Biochemist: The site mixes acidic side chains with methionine and leucine, so a binder must satisfy charges while covering greasy surface. The target is a glycerol dehydratase reactivase beta/small subunit family protein from unclassified Haladaptatus, and the binder is a nanobody, numbered sequentially.

Target: MSNTVPSLRPQILVYHHGGRCDVLDFVEYGIEEEGVPWQVERIPRDELLMVANMAAEDSRLGIGIAIGDGNPSRIVLQHERMPEEQPIFDLSSPTTTQARLLGANSARLAKRTPLKRIRE

Starting nanobody: QVQLQESGGGLVQAGGSLRLSCAASGRTDLVNAMGWFRQAPGKEREFVTAINLSYGYTNYADSVKGRFTISRDNAKNTAYLQMNSLKPEDTAVYYCAGIYKGILKTPEAADYWGQGTQVTVSS

In silico complex, binder last:
Amino acid sequence: MSNTVPSLRPQILVYHHGGRCDVLDFVEYGIEEEGVPWQVERIPRDELLMVANMAAEDSRLGIGIAIGDGNPSRIVLQHERMPEEQPIFDLSSPTTTQARLLGANSARLAKRTPLKRIRE
Amino acid sequence: QVQLQESGGGLVQAGGSLRLSCAASGRTDLVNAMGWFRQAPGKEREFVTAINLSYGYTNYADSVKGRFTISRDNAKNTAYLQMNSLKPEDTAVYYCAGIYKGILKTPEAADYWGQGTQVTVSS
Repeated sequence: MSNTVPSLRPQILVYHHGGRCDVLDFVEYGIEEEGVPWQVERIPRDELLMVANMAAEDSRLGIGIAIGDGNPSRIVLQHERMPEEQPIFDLSSPTTTQARLLGANSARLAKRTPLKRIRE
Repeated sequence: QVQLQESGGGLVQAGGSLRLSCAASGRTDLVNAMGWFRQAPGKEREFVTAINLSYGYTNYADSVKGRFTISRDNAKNTAYLQMNSLKPEDTAVYYCAGIYKGILKTPEAADYWGQGTQVTVSS
């Protein structure tokens, strides 16, 4: 008979398609600067809107990030309560500055502090 | 409360097949992924496979890729593990595990455990 203690790991989940890359590094820097825990996992799927939504649903904070390293690269920030097709941010060919800001905004969503503007 | 009820297992010759089942009951809305871990005598419990119940995304330990297949039937709140081409090295107690939120890849991540079932593969 199962006798479990639920995990208490409130983390932002970052699912990335390929290997490590600058976009992933700068997303992590942005999250770290805001002081919210996160975890990275490789999910080699091209359906990034679905992957971001799955990450958000897997997250105890309800926040997921999907990173695609194709051509063009792409980064998607999602909250579990948003429709899959309406992510909070969906950036094509992001710069490292934009990736860092998106990472910071994921943490700010968790803390309920104002989001930073991401200029394109 | 979530309970995991395991079935299947037993003795099989090398090269044979077995199918394990794990049925979740109780607050099944608190189970987002299910999978299996296994523990051989004298070894630590190790990840075998997991499936995300909503999206069907699966992950496998390298040692079982191509031989084991996880699937689910959400209407029955049940996960299945088809084990083919079994080897003596697969001999272990297999534990069904579940998680509400998180990544089910380590024993410490699991929120729910079954009682385990013995799988013995003879040479």

Structural biologist: Every structure and binding effect here is computed, not measured. Each mutant is compared with the template, the best design so far.

Biochemist: True or false: E108D, in CDR3, is predicted to outperform the template.

Structural biologist: False, they roughly tie. Binder E108 only grazes target R9, and the shorter aspartate makes no lasting contact, so little seems at stake. We keep E108.

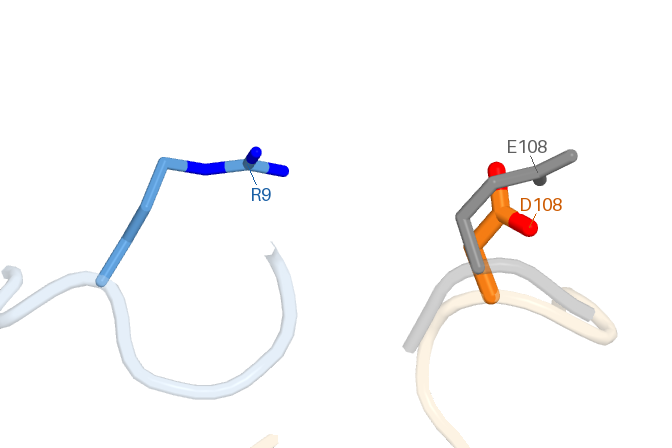
E108D near target R9, with the old side chain gray, the new one orange and target residues blue. Only one of the repeated predictions is pictured each time, with dashes for its possible hydrogen bonds; some don't hold up in repeat predictions, and the text doesn't count them.

Biochemist: How does predicted affinity change with A33S, in CDR1?

Structural biologist: It rises, and this becomes the template. Neither side chain holds onto the target, but neighboring binder N32 gains a hydrogen bond to the backbone of target E57. The serine may act indirectly, by adjusting the loop.

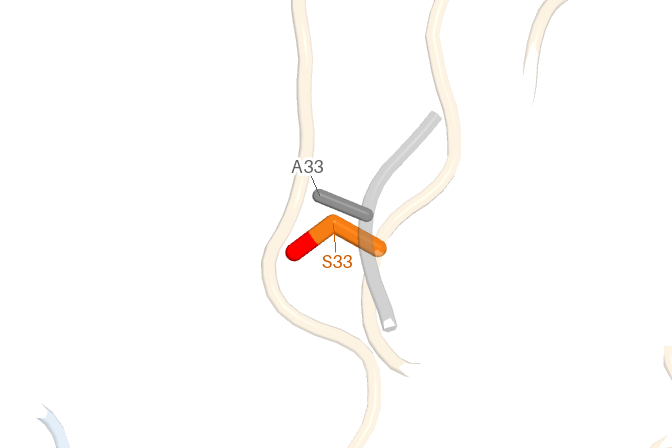
A33S, with no target residue close enough to draw.

Biochemist: Does Y55R, in CDR2, improve modelled binding?

Structural biologist: No, it declines sharply. Binder Y55 lies against target M50, M54 and E57 and hydrogen-bonds to N53 and E57. The arginine mutant cannot be placed reliably. Despite the nearby acid, a flexible cation probably cannot replace a flat ring over methionines.

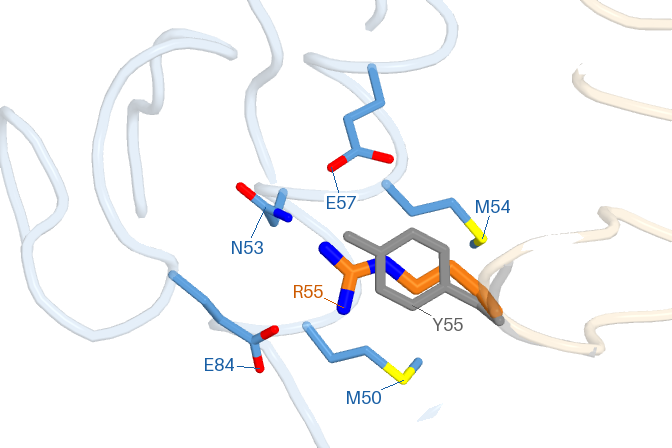
Y55R laid onto the earlier design's pose, with target M50, N53, M54, E57 and E84.

Biochemist: Would I99P, in CDR3, make predicted binding worse or better?

Structural biologist: Much worse. Neither residue makes steady target contact, and binder N32 even gains a hydrogen bond to target D58, so the contacts don't explain it. Proline may distort the loop's backbone.

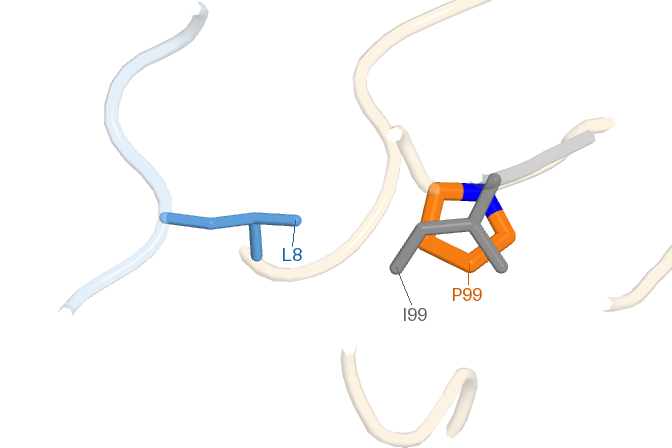
I99P near target L8.

Biochemist: Should I expect a better binder from Y57W, in CDR2?

Structural biologist: No, a far worse one is predicted. Binder Y57 rests on target I43, R45 and M54, and tryptophan also reaches M50 and V51. But the hydrogen bonds from binder N32 to target E57 and binder N52 to target D58 vanish, as does binder I103's contact with target Q39. The larger ring may push the rest of the interface out of register.

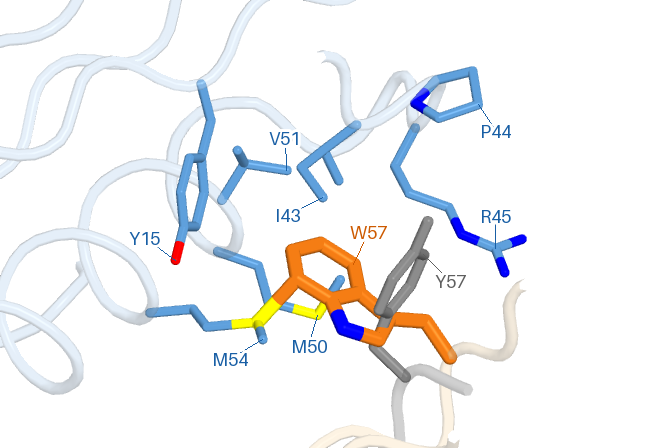
Y57W among target Y15, I43, P44, R45, M50, V51 and M54.

Biochemist: What does A109L, in CDR3, do to computed affinity?

Structural biologist: It decreases. The alanine has no stable target contact, while leucine meets target L8. That sounds favorable, so the contacts leave the loss unexplained. We keep A109.

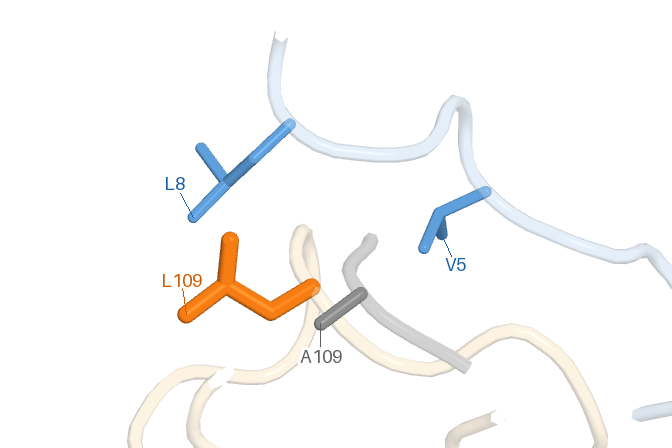
A109L near target V5 and L8.

Biochemist: True or false: S54H, in CDR2, would beat the template in the predictions.

Structural biologist: True, and it is carried forward. Serine only brushes target E57, whereas the longer histidine hydrogen-bonds to it. That apparently outweighs what goes: binder Y55's bond and packing with E57, and binder N52's bond to target D58.

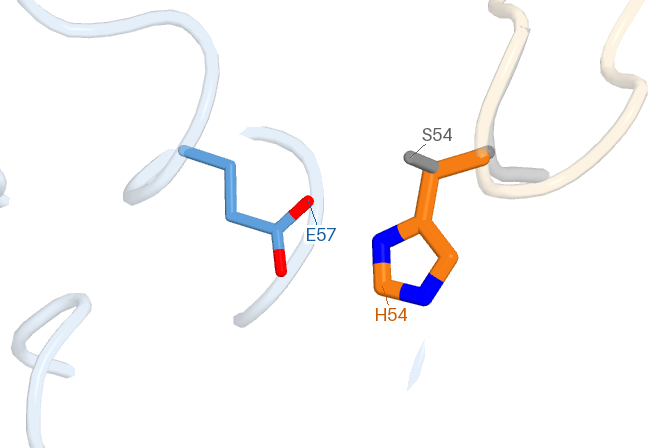
S54H beside target E57.

Biochemist: And how does predicted affinity respond to N52Q, in the same loop?

Structural biologist: It rises, making A33S+S54H+N52Q the template. Glutamine keeps asparagine's contact with target M54 and adds hydrogen bonds to target E57 and D58, while binder H54 settles against E57. Binder N32 loses its bond to E57's backbone, and binder Y55 its bond to target N53. The extra methylene plausibly brings the amide within reach of both acidic residues.

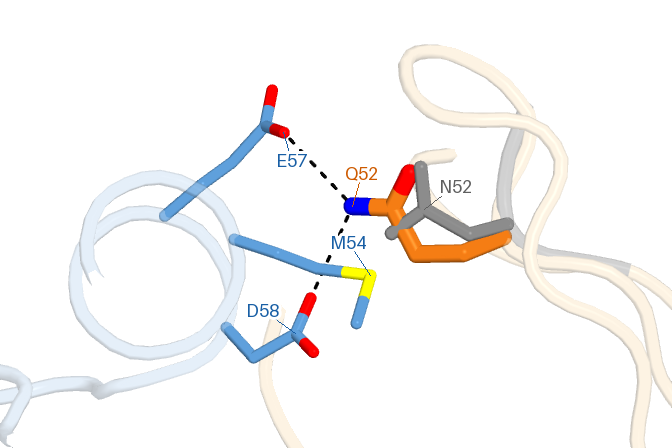
N52Q with target M54, E57 and D58.

Biochemist: Has modelled binding improved with Y55Q?

Structural biologist: No, it has dropped steeply. In this template, binder Y55 covers target M50, N53, M54 and E57 and hydrogen-bonds to E84. With glutamine, no trustworthy arrangement emerges. Hydrogen-bonding ability without the ring seems insufficient.

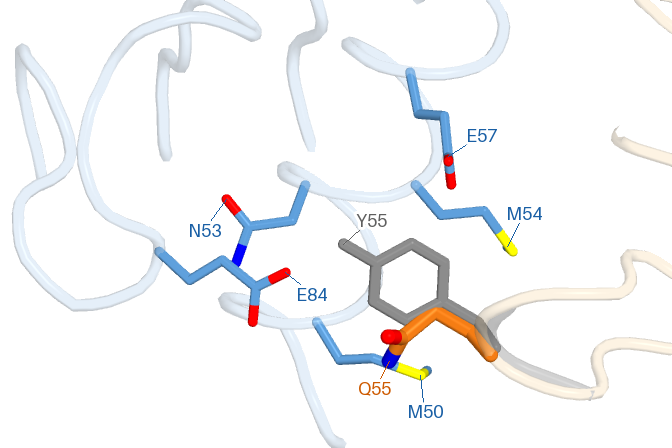
Y55Q laid onto the earlier design's pose, with target M50, N53, M54, E57 and E84.

Biochemist: Hypothetically, is I103D, in CDR3, better or worse?

Structural biologist: Far worse, by prediction. Binder I103 sits on target strand residues L13, Y15, Q39 and E41, and the aspartate mutant has no dependable docking position. Putting a carboxylate on that partly nonpolar patch, beside E41, is probably costly.

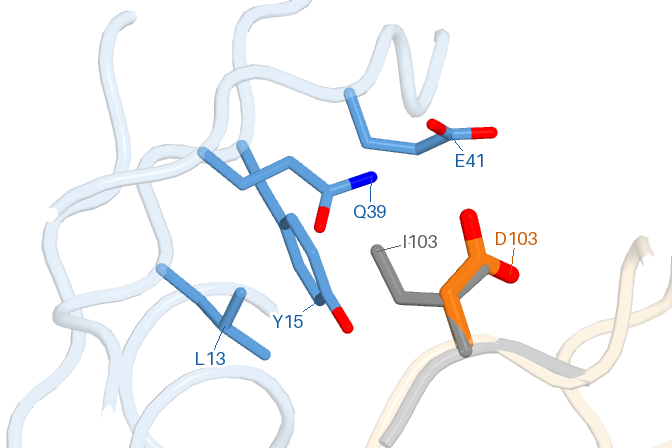
I103D laid onto the earlier design's pose, with target L13, Y15, Q39 and E41.

Biochemist: Would ordering I103P give me a better binder?

Structural biologist: No, the model expects a much worse one. Proline retains target L13 and E41 but loses Y15 and Q39, and binder Y55 loses its bond to target E84. Proline is nonpolar, so its shape or backbone constraint may be the trouble.

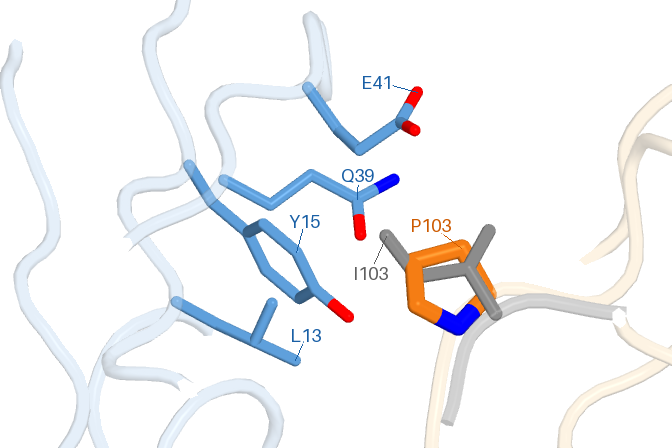
I103P against target L13, Y15, Q39 and E41.

Biochemist: Evaluate I103L for its effect on predicted affinity.

Structural biologist: Nothing discernible, so I103 stays. Leucine holds target Y15 and E41 but gives up L13 and Q39. Elsewhere, binder N32 now touches target E57, and binder E108 touches target V5. A similar aliphatic side chain seems acceptable even with shifted contacts.

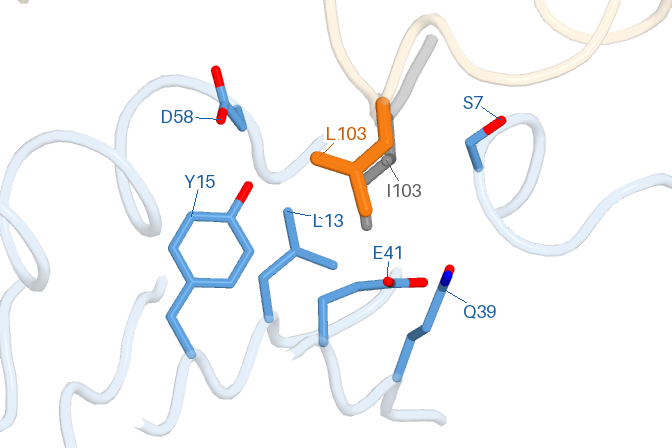
I103L with target S7, L13, Y15, Q39, E41 and D58.

Biochemist: True or false: D111S, in CDR3, is expected to outperform the template.

Structural biologist: False, they come out level. Binder D111 forms a salt bridge with target R60 in the starting design, but in this template it just leans on target P6. Serine only skims R60. The acid appears dispensable here, though the template keeps it.

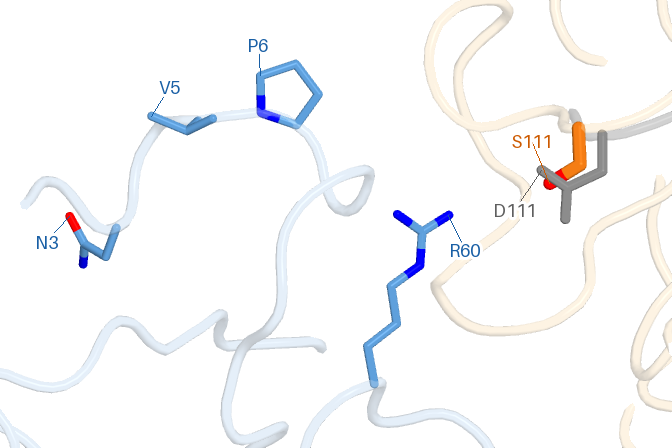
D111S near target N3, V5, P6 and R60.

Biochemist: Describe the change in predicted affinity with I103V.

Structural biologist: It holds steady, and the template is unchanged. Valine keeps target L13, Y15 and E41, losing only Q39. Isoleucine, leucine and valine all serve, which suggests the patch wants a branched hydrocarbon without demanding an exact fit.

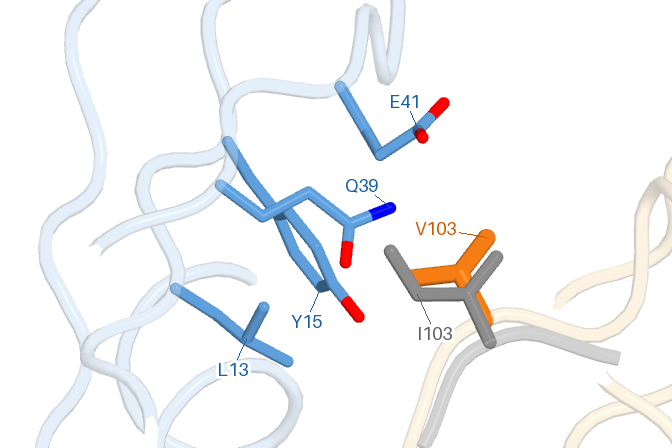
I103V against target L13, Y15, Q39 and E41.

Biochemist: Does Y55V bind any better in the model?

Structural biologist: No, far worse. Valine still touches target M50 and M54 but loses N53, E57 and the bond to E84. New contacts, from binder V2 and Y112 to target N3 and binder Y100 to target P6, do not compensate. Taken with arginine and glutamine, this suggests the position needs tyrosine's broad ring, perhaps with its hydroxyl.

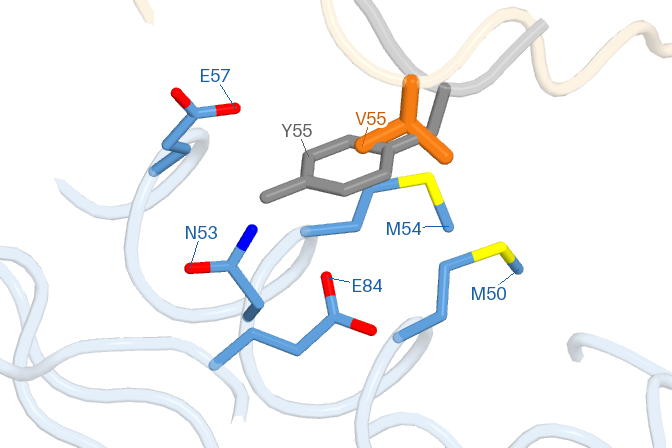
Y55V with target M50, N53, M54, E57 and E84.

Biochemist: Would Y57E be predicted to bind worse or better?

Structural biologist: Much worse. The glutamate keeps tyrosine's partners, target I43, R45 and M54, and adds a salt bridge to R45, while binder Y55 regains its bond to target N53. The contacts alone don't account for the drop. Charge beside I43 and M54 may be costly and, given the tryptophan result, tyrosine's size and shape probably matter.

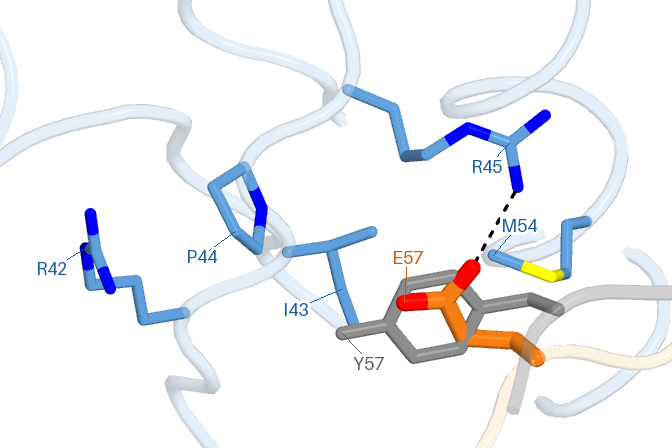
Y57E among target R42, I43, P44, R45 and M54.

Biochemist: Would P107V, in CDR3, get me a better binder?

Structural biologist: No, an equivalent one is predicted. Neither proline nor valine engages the target consistently, and the loop appears to tolerate either. P107 stays.

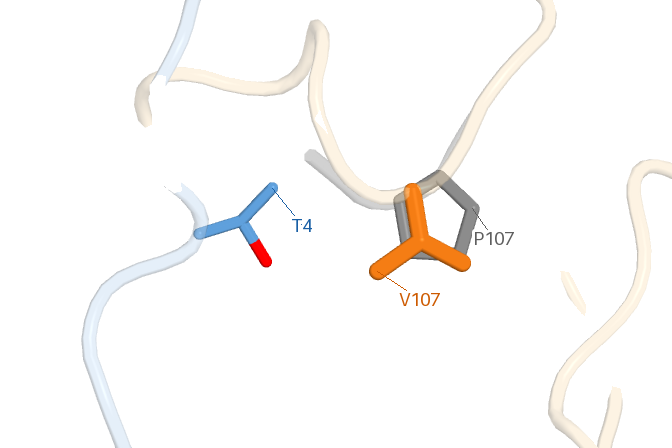
P107V near target T4.

Biochemist: Which design is best overall?

Structural biologist: A33S+S54H+N52Q. It is predicted to bind far better than the starting nanobody, with a confidently modelled interface.

Final sequence: QVQLQESGGGLVQAGGSLRLSCAASGRTDLVNSMGWFRQAPGKEREFVTAIQLHYGYTNYADSVKGRFTISRDNAKNTAYLQMNSLKPEDTAVYYCAGIYKGILKTPEAADYWGQGTQVTVSS

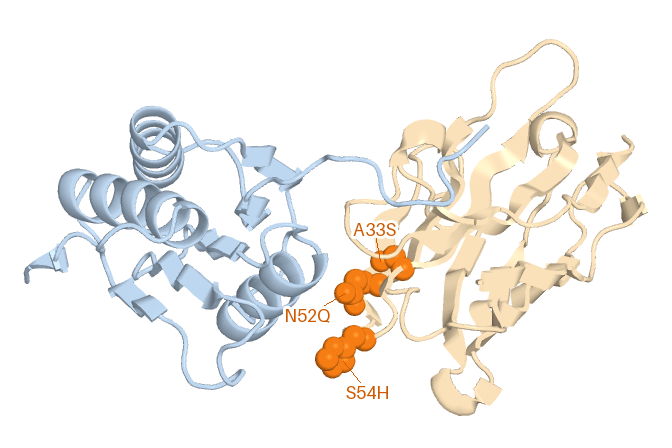
The final complex, with the target pale blue, the binder pale orange and side chains that differ from the start as orange spheres.

Biochemist: So what does this target want from a binder?

Structural biologist: The predictions favor tyrosines at binder positions 55 and 57, covering the target's helical face around M50 and M54 and the adjoining I43 and R45. They favor hydrogen-bond donors long enough to reach the helix's acidic residues: binder H54 for target E57, and binder Q52 for E57 and D58. Serine at binder 33 helps, apparently indirectly.

In CDR3, position 103 suits isoleucine, leucine or valine over the target's strands. Binder K101 and K105 form salt bridges with target E80 and E41, and binder G102 bonds backbone to backbone with target D58, though no mutant tests these positions. Binder 107, 108 and 111 tolerate the edits tried.

The predictions argue against replacing either tyrosine, putting proline at 99 or 103, aspartate at 103, or leucine at 109. An added contact or salt bridge is not enough by itself to raise predicted affinity.